User: What surface of the DUF2236 domain-containing protein from Actinomycetota does this minibinder cover?

Target sequence: MRCTGGTGILDPVTVPDPPFPLAPPSEPDPGLFGPDSITWRIHGDPSMVLGGLRALVFQALHPLAMAAVAKFSNYREDPWGRLFRTAEYIARVTYGTTQEAREAGSRVRAVHARLSGVEAESGIAYQVSDPHLLRWVHCAEVGSFLTAYQRCGGRLTRDEADAYVSEQMVAAELVGLEPATVPATVAELRDYEQRMQPELRVTQEARRALWFILWPPMPLPARPGWATIACVAFGLLPRWARAMYGLPFTLTAHPGTDLAALLTGRSLRAVVGLVPSTIRDSPARKAAFERVGSAPGPR

Starting binder: MSKKEEKKEKEKRFKLLIKALDHLSKSIKFGQTIIILDVKRETGDPKLVKKLIKIFKEWNKQNQKIFDYIIKESKKEIE

Backbone model:
């Protein structure tokens, strides 16, 4: 996991990650994206929690990707650790120096190269480094972060949304994809999602993963708040993807569920955005802005 | 900006936070109502409906404790 947190496929237990640096700037390195990127704007937004959860549920719809997660991650043993390490990878790629981001990507590629298995329900063999699988994981993430940001009230022009998708081609390269083989625009991303639908299927492993997202181990007083967040994230999936999971009643296709997810997601984002920055800001984001000598912009 | 103006701006943001929490509470209850109505329509089981209403009332009570904590901690930042 520490080397592979961005994909979430693995959680190797060996060596602690280096501390994330909080040093003052000495030579500005904006990293792969920089403070003016749409990537820093979206990935620094409160909607990322919802986007991350949407991505996990969306990614699980590919049977081979879900099989790899089930075999090689420890999400059943340490689901919170897996989520935290995934968030750390994304933060390191987004806000780290160029070297930090490329080292994180190199660790992920090295781990993926060693891993293969067989999907139990279909009998289809897979390699974790397969570009076809990596592309699905990448596109599900990018689409989820973008959708959560926009649906929860984030403002983007059409050109800015396309710029985000294009910027994220660098993140695809980090995990071993050729940038020319991933979508560069929102339209291409949505077309890609449509083309992938015949391959998608809810396996037993995907249902188990969904249950861990909806009902993780946690203190009883925190469960209603988490259930709200998890339900909103699920409601941000396309209706066809929700229908595949077959959850009862309004969670699949009812227009009221779409409206409820929209209103609740916007309210959640507004609440977090109004909490004082000393409470909400991540150390990684703070360090990146200090390194480049810029003040964080308004959200 | 003077310290007086900074405090007024923080108080304005705090009042907006209170309104946002109210909207969040209402949007959660709206979603709960849709679920309750769908369960009533699909099952016709009044015992299940009553149990679900009771569960959601308890969830809303726990959510309010979280909102109160957020309000308390955010108010400290004004002072």
């Amino acid at each position: 996991m520490r080397c592979t947190g961005g994909t979430g496929i693995l959680d190797p237990v060996t060596v602690p990650d280096p501390p994330f640096p909080l040093a003052p700037p000495s030579e500005p390195d904006p990293g792969l994206f920089g403070p003016d990127s749409i990537t820093w704007r979206i990935h620094g937004d409160p909607s990322m929690v919802l986007g991350g959860l949407r991505a996990l549920v969306f990614q699980a719809l590919h049977p081979l990707a879900m099989a790899a997660v089930a075999k090689f991650s420890n999400y059943r043993e340490d689901p919170w650790g897996r989520l935290f390490r995934t968030a750390e990878y994304i933060a390191r790629v987004t806000y780290g120096t160029t070297q930090e981001a490329r080292e994180a990507g190199s660790r992920v590629r090295a781990v993926h190269a060693r891993l293969s298995g067989v999907e139990a329900e279909s009998g289809i063999a897979y390699q974790v480094s397969d570009p076809h699988l990596l592309r699905w994981v990448h596109c599900a993430e990018v689409g989820s972060f973008l959708t959560a940001y926009q649906r929860c009230g984030g403002r983007l022009t059409r050109d800015e949304a396309d710029a985000y998708v294009s910027e994220q081609m660098v993140a695809a390269e980090l995990v071993g994809l050729e940038p020319a083989t991933v979508p560069a625009t929102v339209a291409e991303l949505r077309d890609y999602e449509q083309r992938m639908q015949p391959e998608l299927r809810v396996t037993q492993e995907a249902r188990r993963a969904l249950w861990f997202i909806l009902w993780p181990p946690m203190p009883l007083p925190a469960r209603p708040g988490w259930a709200t967040i998890a339900c909103v994230a699920f409601g941000l999936l396309p209706r066809w993807a929700r229908a595949m999971y077959g959850l009862p009643f309004t969670l699949t296709a009812h227009p009221g569920t779409d409206l409820a997810a929209l209103l609740t997601g916007r309210s959640l984002r507004a609440v977090v955005g109004l909490v004082p920055s000393t409470i909400r800001d991540s150390p990684a984001r703070k360090a990146a802005f200090e390194r480049v000598g810029s003040a964080p912009g308004p959200r | 900006m003077s310290k007086k103006e900074e405090k007024k701006e923080k108080e304005k943001r705090f009042k907006l936070l209170i309104k946002a929490l109210d909207h969040l509470s209402k949007s959660i209850k709206f979603g709960q109502t849709i679920i309750i109505l769908d369960v009533k329509r699909e099952t016709g089981d009044p015992k299940l409906v009553k149990k679900l209403i009771k569960i959601f009332k308890e969830w809303n009570k726990q959510n309010q404790k979280i909102f109160d904590y957020i309000i308390k901690e955010s108010k400290k930042e004004i002072e």

Advisor: A largely hydrophobic stretch of helices and loops. The binder's first helix runs along the target from Leu274 to Phe249, and its second lies over Pro224 and Ala227. The structures and all effects on binding come from a model, with no experiment behind them.

User: Does V39A bring about stronger binding than the starting design?

Advisor: Yes, stronger binding is predicted. The binder's Val39 only grazes the target's Phe249, whereas Ala39 packs against it, as does the binder's Leu48. The smaller side chain may let the ring settle closer. This mutant becomes the reference.

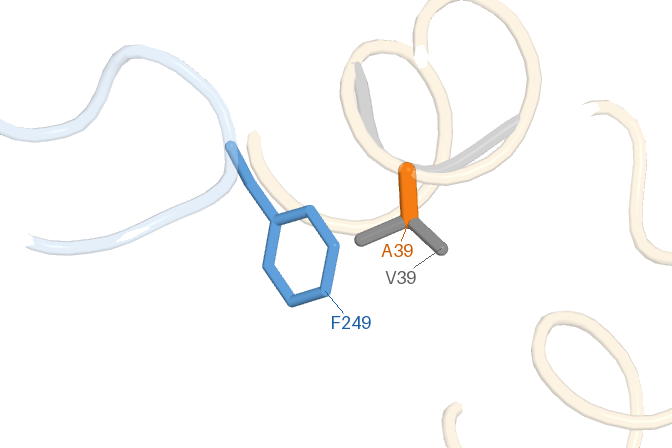
V39A beside the target's Phe249, with the old side chain gray, the new one orange and target residues blue. These views use one predicted model apiece and draw its polar contacts as dashes; the text goes by what most predictions agree on, which may be fewer bonds.

User: Would you expect A39Q to help the binder engage the target?

Advisor: No, it should hinder engagement greatly. The model finds no reliable pose. A long, polar glutamine probably fits poorly where alanine meets the target's Phe249, so Ala39 stays.

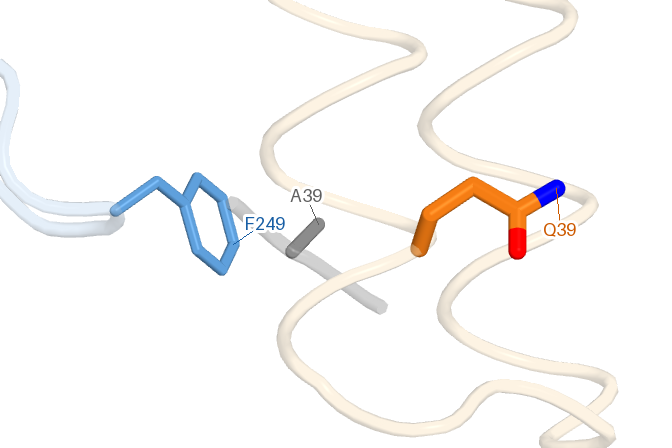
A39Q laid onto the earlier pose, near the target's Phe249.

User: How would L16N, L17W and F30V together change engagement?

Advisor: They weaken predicted engagement sharply, leaving the pose uncertain. In the reference, both leucines touch the target's Leu274, Leu17 also meets Val271, and Phe30 covers Leu259, Ala260 and Leu263. Three hydrophobic contacts change at once, so no single mutation can be blamed.

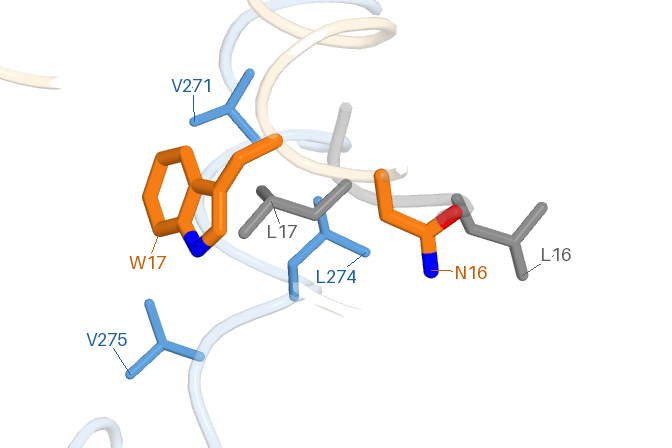
L17W and L16N with the target's Val271, Leu274 and Val275.

User: Explain what A20T does to binding.

Advisor: It impairs modelled binding. Threonine keeps alanine's contacts with the target's Ala270 and Val271 and adds Leu274, but the binder's distant Glu42 leaves Phe249. A branched, polar side chain may sit awkwardly here and shift the helix.

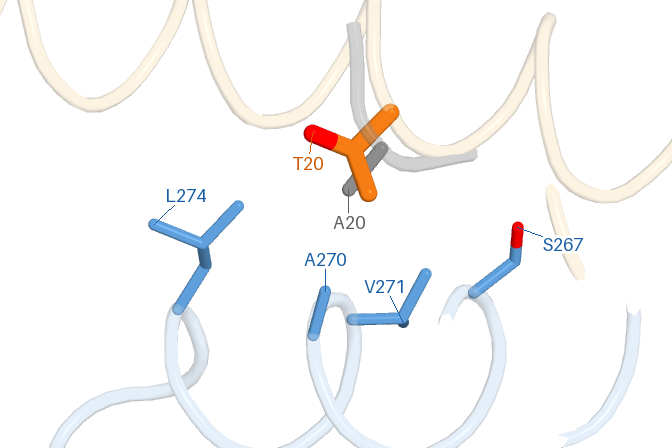
A20T among the target's Ser267, Ala270, Val271 and Leu274.

User: Were the binder to carry E42K, how would it fare?

Advisor: Likely better than the reference. The binder's Glu42 rests against the target's Phe249, while lysine hydrogen-bonds to that residue's backbone. Its amine can donate to a carbonyl, which glutamate cannot, and that may explain the gain. E42K is carried forward.

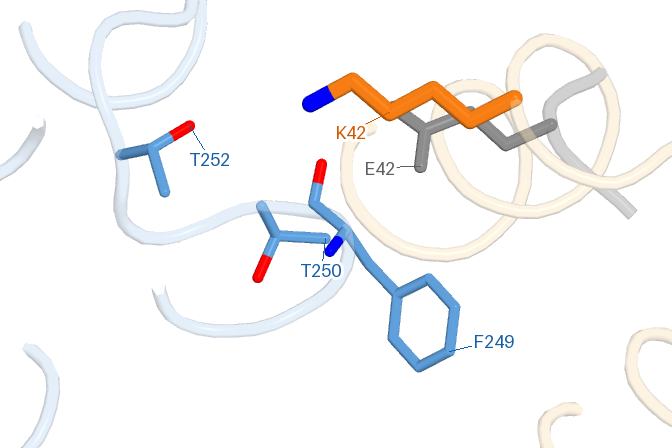
E42K near the target's Phe249, Thr250 and Thr252.

User: Does D38P strengthen binding?

Advisor: No, predicted binding weakens greatly. The binder's Asp38 lies against the target's Phe249 and Thr250, but proline merely brushes His254. The binder's Ala39 and Lys42 also lose Phe249. Proline lacks a backbone amide hydrogen and probably distorts the first helix.

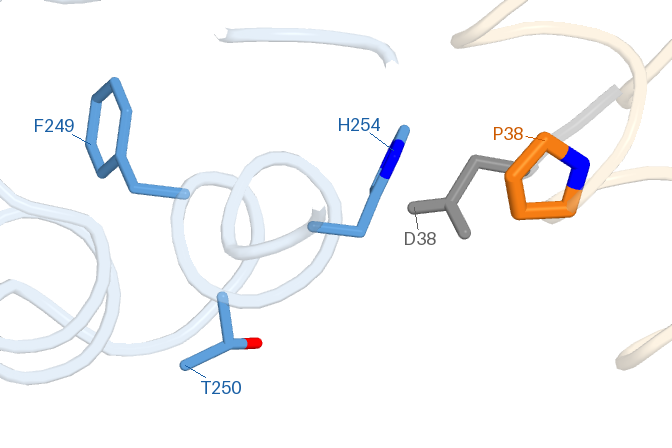
D38P with the target's Phe249, Thr250 and His254.

User: Would you expect A20K to help?

Advisor: No, it should hinder engagement. Lysine keeps the target's Ala270 and reaches Leu274 but gives up Val271, and the binder's Lys42 loses its hydrogen bond. Taken with threonine, this suggests position 20 suits a small, nonpolar residue.

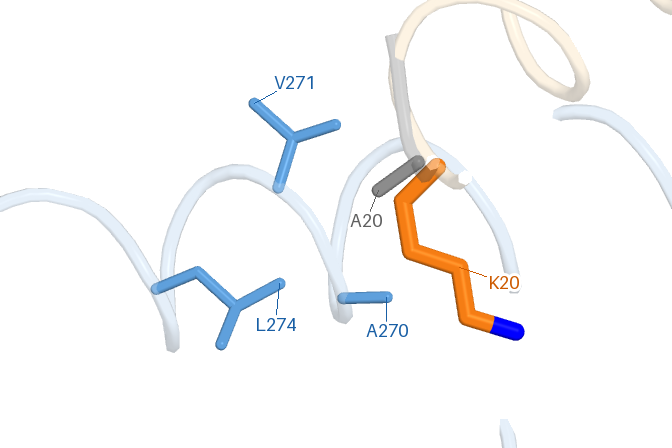
A20K beside the target's Ala270, Val271 and Leu274.

User: How would L17N, L24H and D38Q together change engagement?

Advisor: They weaken it severely in the prediction, and no dependable pose emerges. Polar groups replace two leucines that cover the target's Ser267, Leu268, Val271 and Leu274. That is a plausible cause, though it cannot be separated from the change beside Phe249 and Thr250.

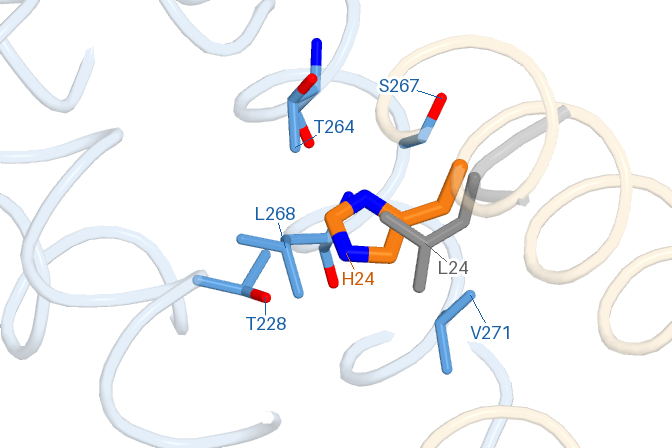
L24H laid onto the earlier pose, among the target's Thr228, Thr264, Ser267, Leu268 and Val271.

User: Explain what I28S does to binding.

Advisor: It impairs computed binding. The binder's Ile28 packs against the target's Thr228, which serine hardly reaches. The binder's Asn63 gains a hydrogen bond to Thr228, but Asp38, Ala39 and Lys42 all lose Phe249. Isoleucine's bulk may help seat the helix.

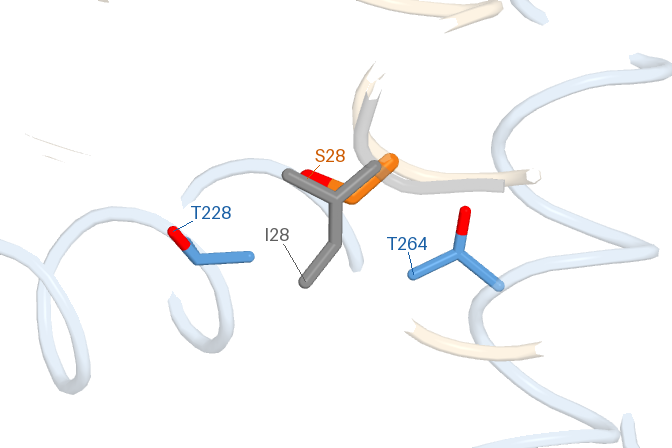
I28S near the target's Thr228 and Thr264.

User: How would the binder fare with L16Y?

Advisor: Likely worse than the reference. Both side chains touch the target's Leu274. Farther along, the binder's Ser27 gains a backbone hydrogen bond to Thr264, while Lys42 loses its bond to Phe249. The local contacts offer no clear explanation.

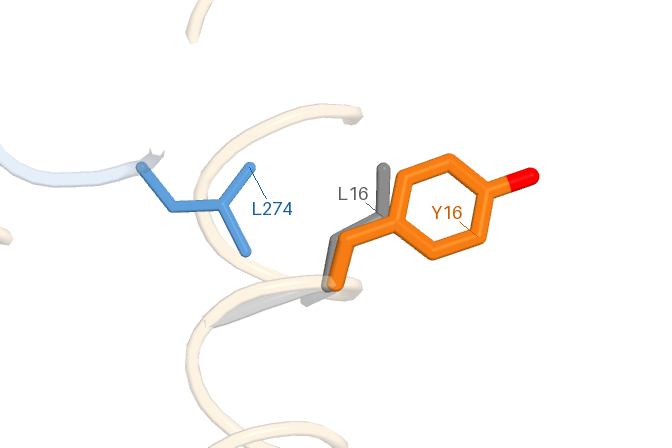
L16Y against the target's Leu274.

User: Does I66W bring about stronger binding?

Advisor: Yes, the model predicts so. On the binder's second helix, Ile66 scarcely reaches the target's Gly225. Tryptophan packs against Pro221 and hydrogen-bonds to its backbone, as an indole's broad ring and NH allow. This apparently outweighs losing the bond from the binder's Asn63 to Gly225. I66W joins the reference.

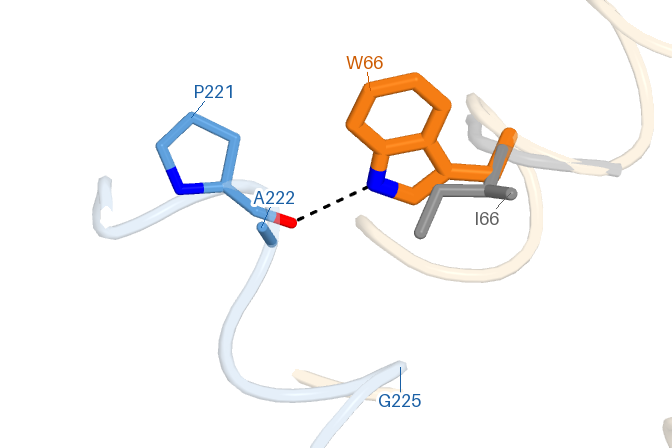
I66W with the target's Pro221, Ala222 and Gly225.

User: Would you expect N63V to help?

Advisor: No, it should hinder engagement. The binder's Asn63 now makes only glancing contacts, and valine does pack against the target's Pro224. However, the binder's Trp66 moves to Ala222 and Gly225, losing both interactions with Pro221. Asparagine may matter by keeping its neighbor well placed.

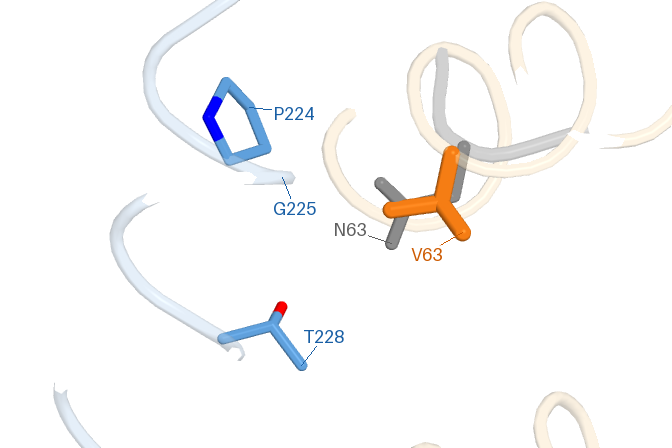
N63V near the target's Pro224, Gly225 and Thr228.

User: How would D38S change engagement?

Advisor: It leaves predicted engagement about the same. In the current reference, the binder's Asp38 just skims the target's Phe249 and His254. Serine packs against Phe249 and Thr250 without evident benefit, so the reference keeps aspartate.

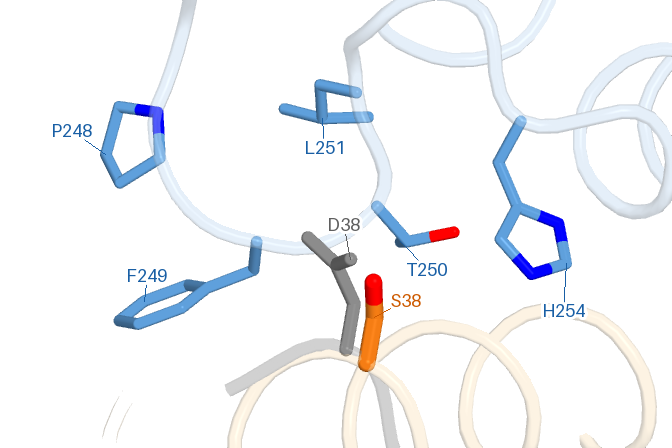
D38S among the target's Pro248, Phe249, Thr250, Leu251 and His254.

User: Explain what I35F, D38S and A39V do together.

Advisor: They enhance modelled binding. The binder's Ile35 touches the target's Phe249, whereas Phe35 meets Thr252. Ser38 now hydrogen-bonds to His254, Val39 grazes Leu251 where alanine had no steady contact, and Lys42 packs against Leu251. This end of the helix seems to find a different fit. D38S alone is neutral, and no single mutation can take the credit. All three are kept.

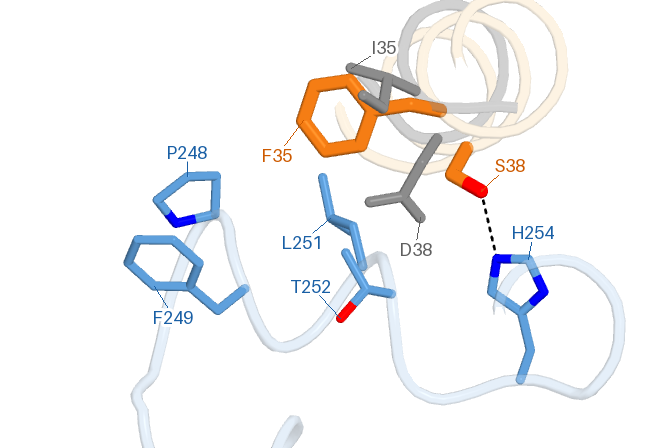
I35F and D38S with the target's Pro248, Phe249, Leu251, Thr252 and His254.

User: How would the binder fare with L24I?

Advisor: Likely far worse than the reference. Isoleucine still touches the target's Ser267 and Leu268, but the binder's Ala20 loses Val271, and Arg13 and Ser27 lose backbone hydrogen bonds with Leu274 and Thr264. Branching next to the backbone may displace the helix, which a few new contacts farther along do not offset. Leu24 stays.

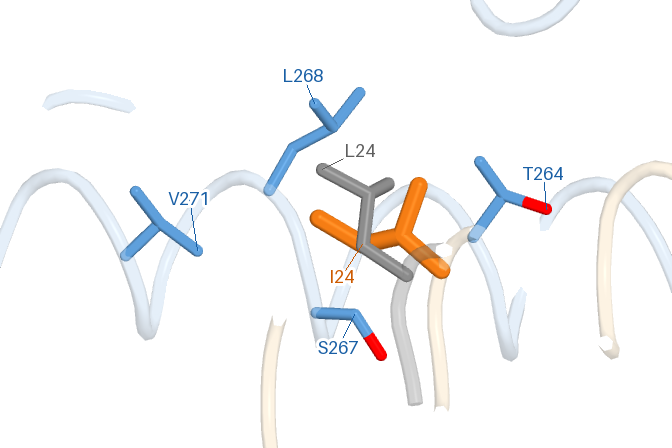
L24I among the target's Thr264, Ser267, Leu268 and Val271.

User: Which design comes out best overall?

Advisor: The one carrying I35F, D38S, E42K and I66W, with position 39 back at valine. It is predicted to bind far better than the start, with a confidently modelled interface.

Final binder: MSKKEEKKEKEKRFKLLIKALDHLSKSIKFGQTIFILSVKRKTGDPKLVKKLIKIFKEWNKQNQKWFDYIIKESKKEIE

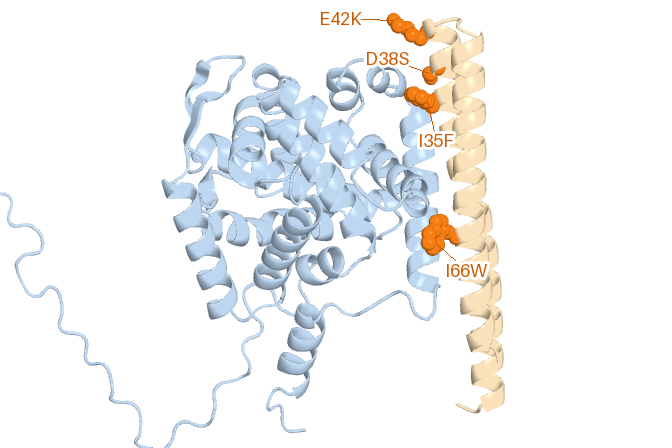
The final complex, with the target pale blue, the binder pale orange and side chains that differ from the start as orange spheres.

User: What does this target want from a binder?

Advisor: The predictions favor a hydrophobic stripe on the binder's first helix: leucines at 16, 17, 21 and 24 and a small Ala20 along the target's Ser267 to Leu274, Ile28 on Thr228, and Phe30 over Leu259 and Ala260. The binder's Arg13 and Ser27 add hydrogen bonds.

Near the target's Leu247 to His254, they favor lysine at binder position 42, with Phe35, Ser38 and Val39 as a set. On the second helix, they favor Trp66 against the target's Pro221, with Asn63 nearby and Trp59 over Pro224 and Ala227.

They disfavor proline at 38, glutamine at 39, larger residues at 20, tyrosine at 16, serine at 28, valine at 63 and polar substitutions in the stripe. Even isoleucine at 24 fares poorly, so shape seems to matter as well as hydrophobicity.